# A nanobody against a helix and loop surface of a transposase

The site on this Pseudomonadota transposase posed a mixed chemical problem. Charged and polar helix side chains needed hydrogen-bond partners, nearby hydrophobic residues needed cover, and an adjoining loop offered exposed backbone.

Target sequence: MPTLEYVRSEIERMRAQIGRQRKEILQLQRAGIGTASAEALLARMQAKVDHLVVQRDEMKKADPPGTRKRVLGGRKW

Starting nanobody (VHH): EVQLVESGGGLVKPGGSLRLSCAASGRTVSNFILAWFRQAPGKEREFVSAIDWGGITSYADSVKGRFTISRDNAKNSLYLQMNSLRAEDTAVYYCAAVELLSGYPTGNAKFYWGQGTLVTVSS

A model of the two together, with the target as the first chain:
Amino acid sequence: MPTLEYVRSEIERMRAQIGRQRKEILQLQRAGIGTASAEALLARMQAKVDHLVVQRDEMKKADPPGTRKRVLGGRKW
Amino acid sequence: EVQLVESGGGLVKPGGSLRLSCAASGRTVSNFILAWFRQAPGKEREFVSAIDWGGITSYADSVKGRFTISRDNAKNSLYLQMNSLRAEDTAVYYCAAVELLSGYPTGNAKFYWGQGTLVTVSS
């Protein structure tokens, strides 16, 4: 079972990869190369991130000890 | 490092056919986008056709229906079948391979180019 920390790190990693994919799509467009497959892959990456965000939020609700995270001094990163 | 070498260019009459080949070496290019570009005298280089890792093709409007791009990953090679050739197809044809790098922090596409092969369409 994945941890909340793992899910958070995957969201960050995939968002960075999505950003790089957008830059690559622009390079293909400037060269005149069709981008349909790269755009389809980008859409699948975005859908995966959306799913991970829902999972993250569900895990935050389902973890009562974690809901005690204090605003002052009690929360690590 | 990827090296690309084009072949199959030559002189052909209008309405004729020609098949270009591009052999890649140094690395396997099966997960690259492969493409043909061309440059006529006094003009800028222009896109002709591309085929990606999944076999999805694209074509410039000027060549649709007349040119067919294909790849053979086992031979690490790219091809362009050119039919119904016209004088305006006269150009140096370049093979290109495009490596997408979004899986790495430097994430910019990298282009590799061949030296070109001349196609002349003339009576």

Every structure here, and every gain, loss or neutral effect, was a computational estimate rather than a measurement. Numbering runs sequentially along each chain, not by an antibody scheme, and residues belong to the binder unless assigned to the target. Each round edited the reference, meaning the best design so far.

## CDR3 and its neighbours along the target helix

Round 1 made Y104L and N108Y in CDR3, the third binding loop. Y104 had formed a backbone hydrogen bond to target R20, while N108 had grazed target E24 and Q27. The edits rendered the binder less potent in predicted binding. No reliable complex emerged, so contacts could not explain the loss.

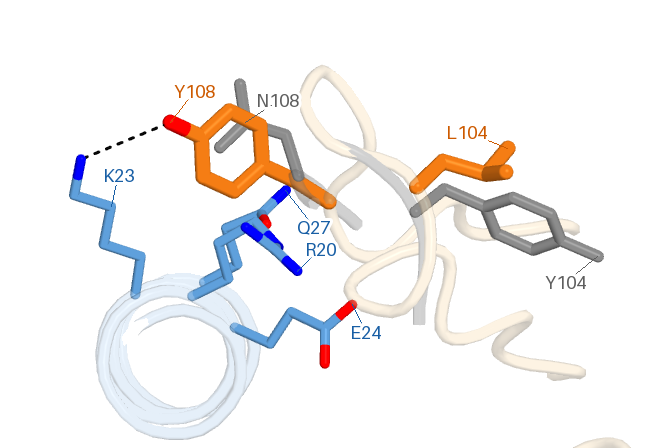
Y104L and N108Y near target R20, E24 and Q27, with old side chains gray, new ones orange and target residues blue. The close-ups each come from a single predicted structure, whose polar contacts are dashed; the text goes by what most predictions agree on, which may be fewer bonds.

Round 2 paired I33V in CDR1 with S102R. Binder I33 had rested on target L28. S102 had lain against target R20 and Q21, hydrogen-bonding to the latter and, through its backbone, to target R20 and E24. The variant was predicted to bind far worse and could not be placed with confidence. Arginine may have been repelled by target R20, or valine may have covered target L28 poorly.

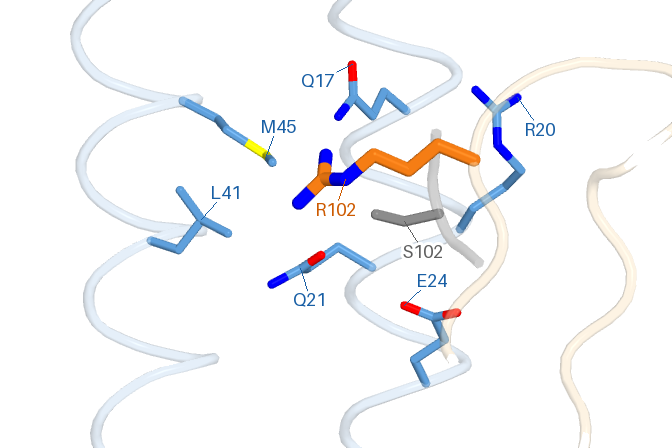
S102R laid onto the earlier design's pose, near target R20, Q21 and E24.

Round 3 combined T106S with N108Y in CDR3. T106 had lacked a lasting contact, and N108 had skimmed target E24 and Q27. Once both edits were in place, the binder was expected to bind more loosely, with its position unresolved. Sharing N108Y with round 1 made the bulky tyrosine a suspect, though it was never tested alone.

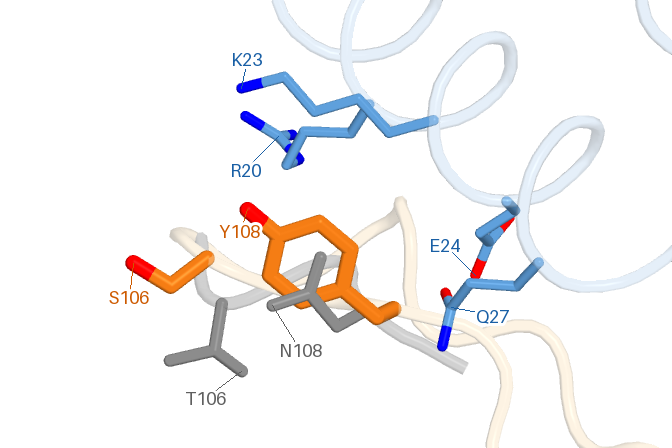
T106S and N108Y near target R20, K23, E24 and Q27.

Round 4 tried L100I with N108Y. L100 had pressed against target E24 and L28, while N108 had made only glancing contact. The pair rendered predicted binding far weaker and gave no dependable structure. The steeper loss suggested that isoleucine, which branches nearer the backbone, fitted poorly in leucine's place.

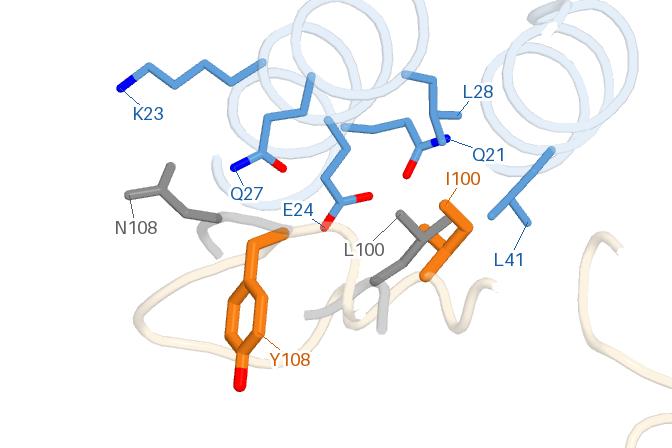
L100I and N108Y near target E24, Q27 and L28.

## CDR2 at target S37, and the CDR3 backbone

Round 5 made D52E in CDR2 and L101G in CDR3. D52 had hydrogen-bonded to target S37, and the L101 backbone to target E24. The variant bound worse in the prediction, with no settled placement. Glutamate's extra carbon may have misplaced the carboxylate, or glycine may have loosened the loop.

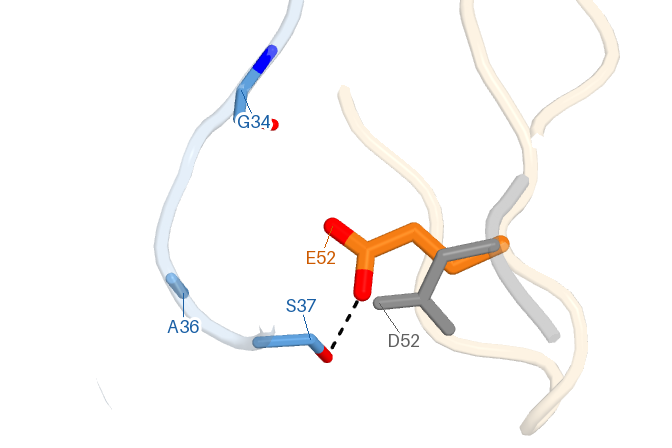
D52E near target G34, A36 and S37.

Round 6 introduced N108A and A109L. Beside the lightly engaged N108, A109 had nestled against target E24 and made a backbone hydrogen bond to target Q27. With these edits, the binder was modelled as binding far more loosely. Its new contacts were uncertain, but leucine was plausibly too large for so close an approach.

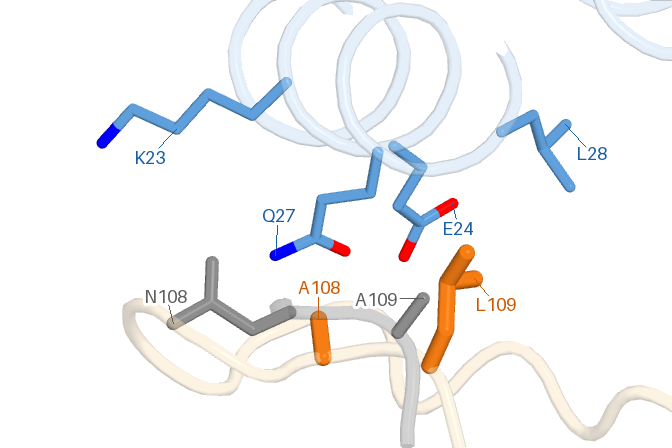
N108A and A109L near target E24, Q27 and L28.

Round 7 made S102D and G103R. S102 had engaged target R20, Q21 and E24, while G103 had brushed target Q17 and R20. The edits rendered the binder far less potent in predicted binding and left its orientation unclear. Like charges may have met: aspartate near target E24, or arginine near target R20.

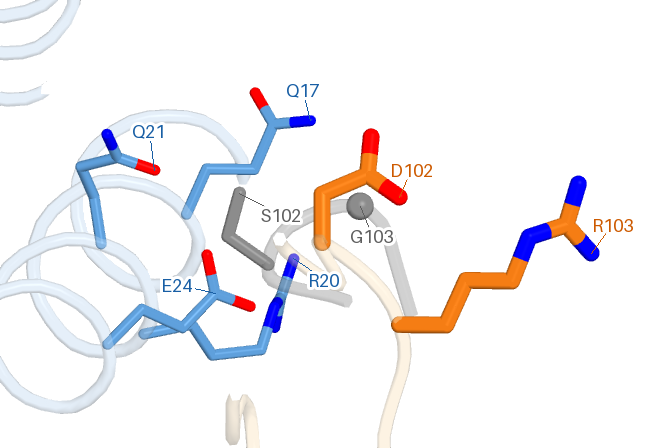
S102D and G103R near target Q17, R20, Q21 and E24.

Round 8 made L101R and G103T. L101 had bonded through its backbone to target E24, and G103 had lightly met target Q17 and R20. The variant was predicted to bind better and became the reference. R101 kept the backbone bond and T103 the same faint contacts, so these did not explain the gain. Arginine may have complemented the charge of target E24, or threonine may have steadied the loop.

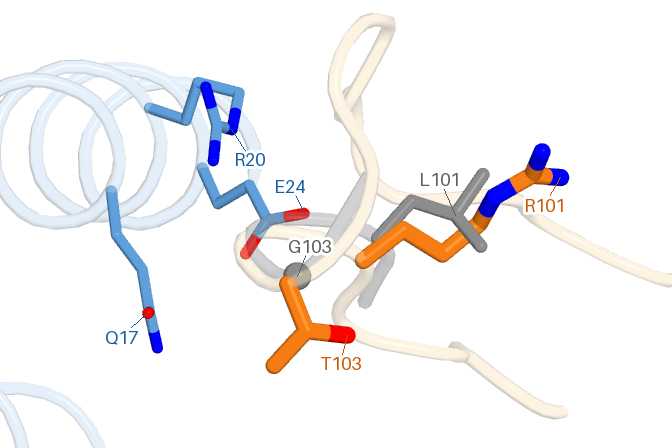
L101R and G103T near target Q17, R20 and E24.

Round 9 combined D52S and I56L in CDR2. D52 had hydrogen-bonded to target S37, which I56 had only just reached. Once these edits were made, predicted binding was far looser, with no trustworthy arrangement. Serine may have been too short to preserve the bond, although I56L could have contributed.

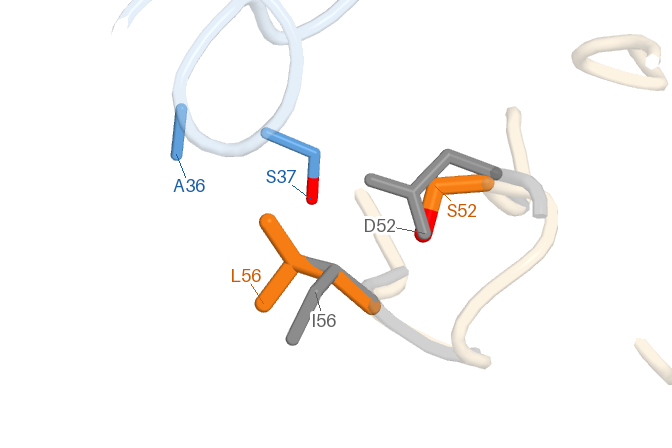
D52S and I56L laid onto the earlier design's pose, near target A36 and S37.

Round 10 tried R101P and N108G. The R101 backbone had bonded to target E24, and N108 had grazed target E24 and Q27. The edits rendered computed binding far weaker, and the complex was poorly defined. Proline lacks a backbone NH and restricts the chain, while glycine frees it, so either could have disturbed CDR3.

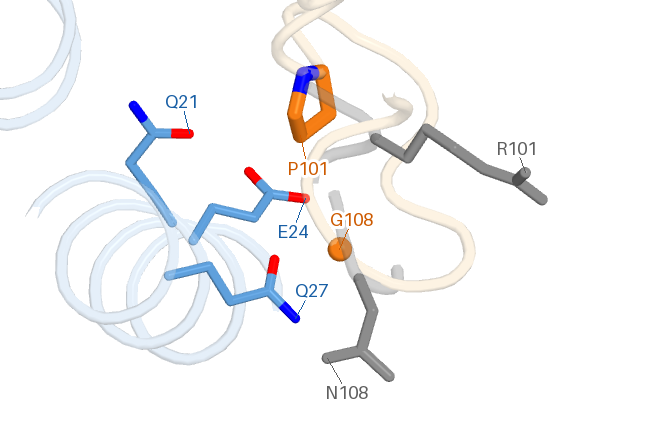
R101P and N108G near target Q21, E24 and Q27.

Round 11 paired L100N with S102K. L100 had covered target E24 and L28, and S102 had bonded to target R20, Q21 and E24. The variant was expected to bind far worse and had no convincing placement. Lost hydrophobic packing and another charge at position 102 were both plausible causes.

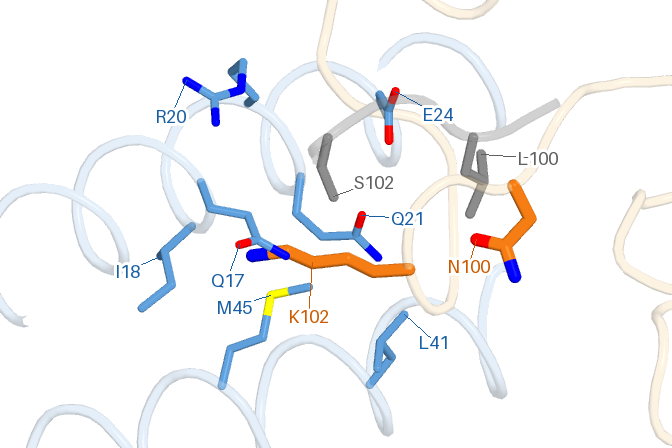
L100N and S102K laid onto the earlier design's pose, near target R20, Q21 and E24.

## The target loop and its flanking helices

Round 12 made G54E and S58N in CDR2. In the reference, G54 had no consistent contact and S58 only brushed target G34. With both edits, the binder was predicted to bind far more tightly, and this became the reference. N58 hydrogen-bonded to the backbone of target G32 and G34, E54 grazed target S37, and binder I33 gained packing against target I33. The longer reach of asparagine's amide offered a likely explanation, but neither edit was isolated.

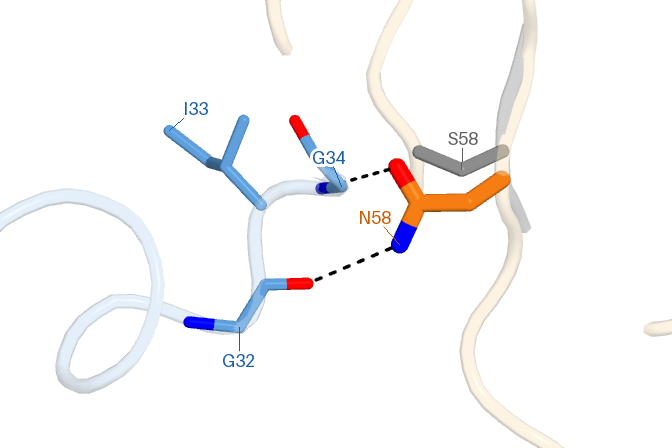
S58N near target G32, I33 and G34.

Round 13 introduced S102Q and T103Y in CDR3. S102 had bonded to target R20, Q21 and E24, while T103 had skimmed target Q17 and R20. The edits rendered the binder neither clearly more nor less potent in predicted binding, so the reference stayed. Q102 reproduced serine's contacts, Y103 leaned on target Q17, and A109 picked up packing against target E24. Position 102 could evidently hold a longer neutral residue, suggesting that charge mattered more than size.

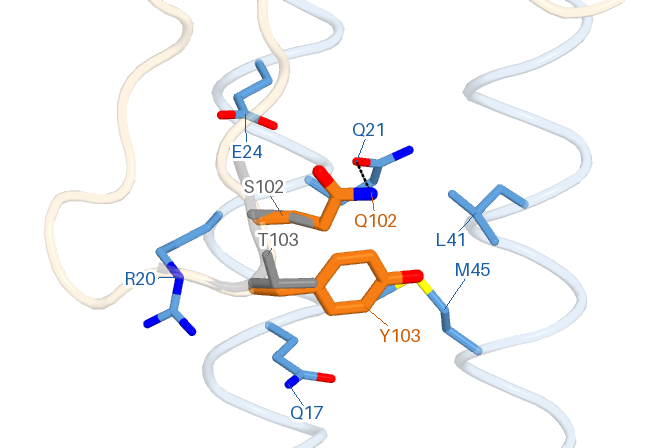
S102Q and T103Y near target Q17, R20, Q21 and E24.

Round 14 made G107E and F111R in CDR3. G107 had faintly contacted target R20 and E24, and F111 had covered target A31 and I33. The variant bound far worse in the model, with no reliable geometry. Arginine probably suited that hydrophobic patch poorly, though glutamate near target E24 could also have hurt.

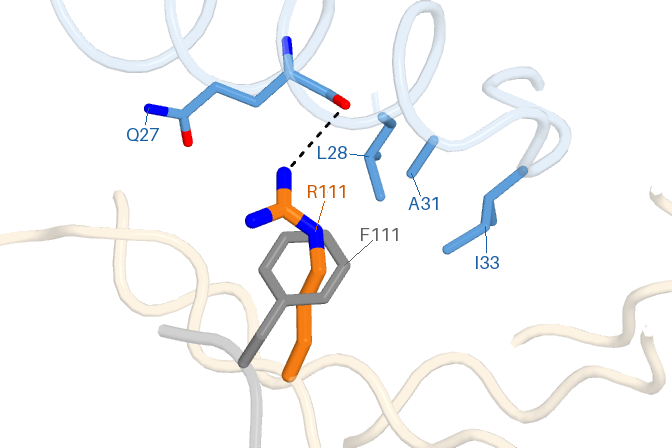
F111R near target L28, A31 and I33.

Round 15 combined D52Y with N108S. D52 had bonded to target S37, and N108 had lain at the fringe of target E24 and Q27. Once edited, the binder was expected to bind far more loosely, and its contacts could not be assigned. Every replacement of D52 had now accompanied a loss, hinting that aspartate's length and charge both mattered.

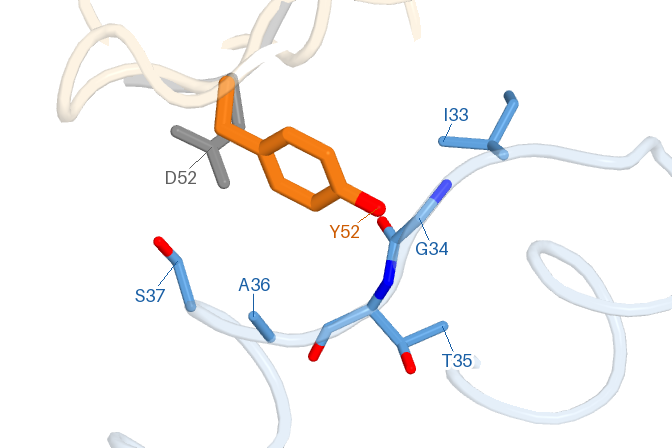
D52Y laid onto the earlier design's pose, near target G34, A36 and S37.

Round 16 made I56V and N58D in CDR2. I56 had brushed target A36 and S37, and N58 had bonded to the backbone of target G32 and G34. The edits rendered predicted binding weaker. D58 bonded only to target G34, V56 grazed only target S37, and E54 gained a hydrogen bond to that serine. Aspartate lacks asparagine's side-chain donor, which probably cost the bond to target G32, although I56V may have shared in the decline.

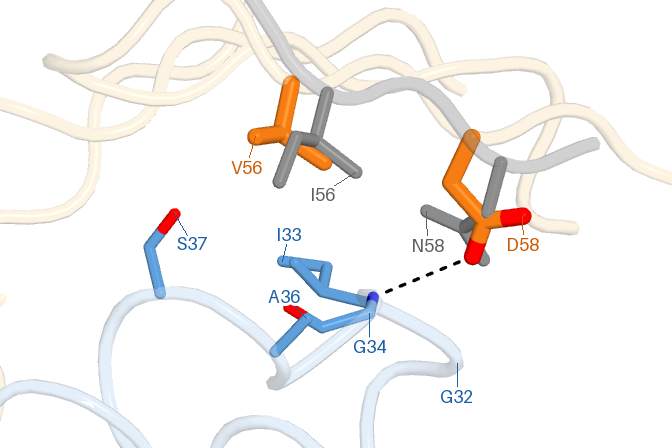
I56V and N58D near target G32, G34, A36 and S37.

Round 17 paired W53Y in CDR2 with N108P in CDR3. W53 had rested against target S37 and A38, and N108 had skimmed target E24 and Q27. The variant was predicted to bind far worse. Y53 held no stable contact, P108 just reached target Q27, and S102 lost its backbone bond and packing with target R20 and its bond to target Q21. The smaller ring may have surrendered packing while proline distorted CDR3.

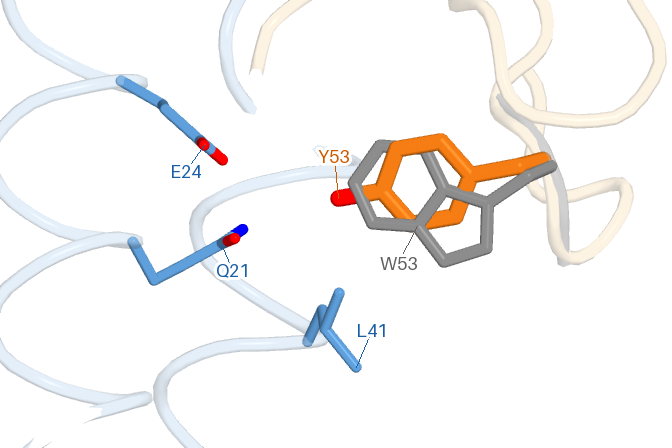
W53Y with the old binder laid onto the new pose, showing target Q21, E24 and L41.

## The whole interface

The best design came from round 12 and carried G54E, S58N, L101R and G103T. It was predicted to bind far better than the start, with a confidently modelled interface.

Final sequence: EVQLVESGGGLVKPGGSLRLSCAASGRTVSNFILAWFRQAPGKEREFVSAIDWEGITNYADSVKGRFTISRDNAKNSLYLQMNSLRAEDTAVYYCAAVELRSTYPTGNAKFYWGQGTLVTVSS

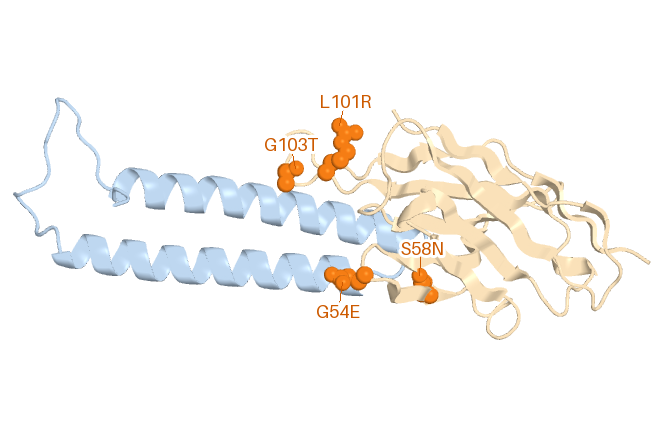
The final complex, with the target pale blue, the binder pale orange and side chains that differ from the start as orange spheres.

Because edits came in pairs, preferences at single positions remained inferences. The predictions favored hydrophobic cover for target L28, A31 and I33, supplied by binder I33, F37, F47, A50, L100 and F111. In CDR2 they favored a hydrogen-bond-donating amide at 58 for the target loop, aspartate at 52 for target S37, and tryptophan's broad ring at 53.

Along the polar helix, they favored a CDR3 that kept its backbone bonds at 101, 102, 104 and 109. That meant arginine at 101 together with threonine at 103, a neutral polar residue at 102, and a small one at 109. The changes to avoid were charge at 102 or 111, proline at 101, bulk at 109, and replacement of D52, L100 or even the lightly contacting N108.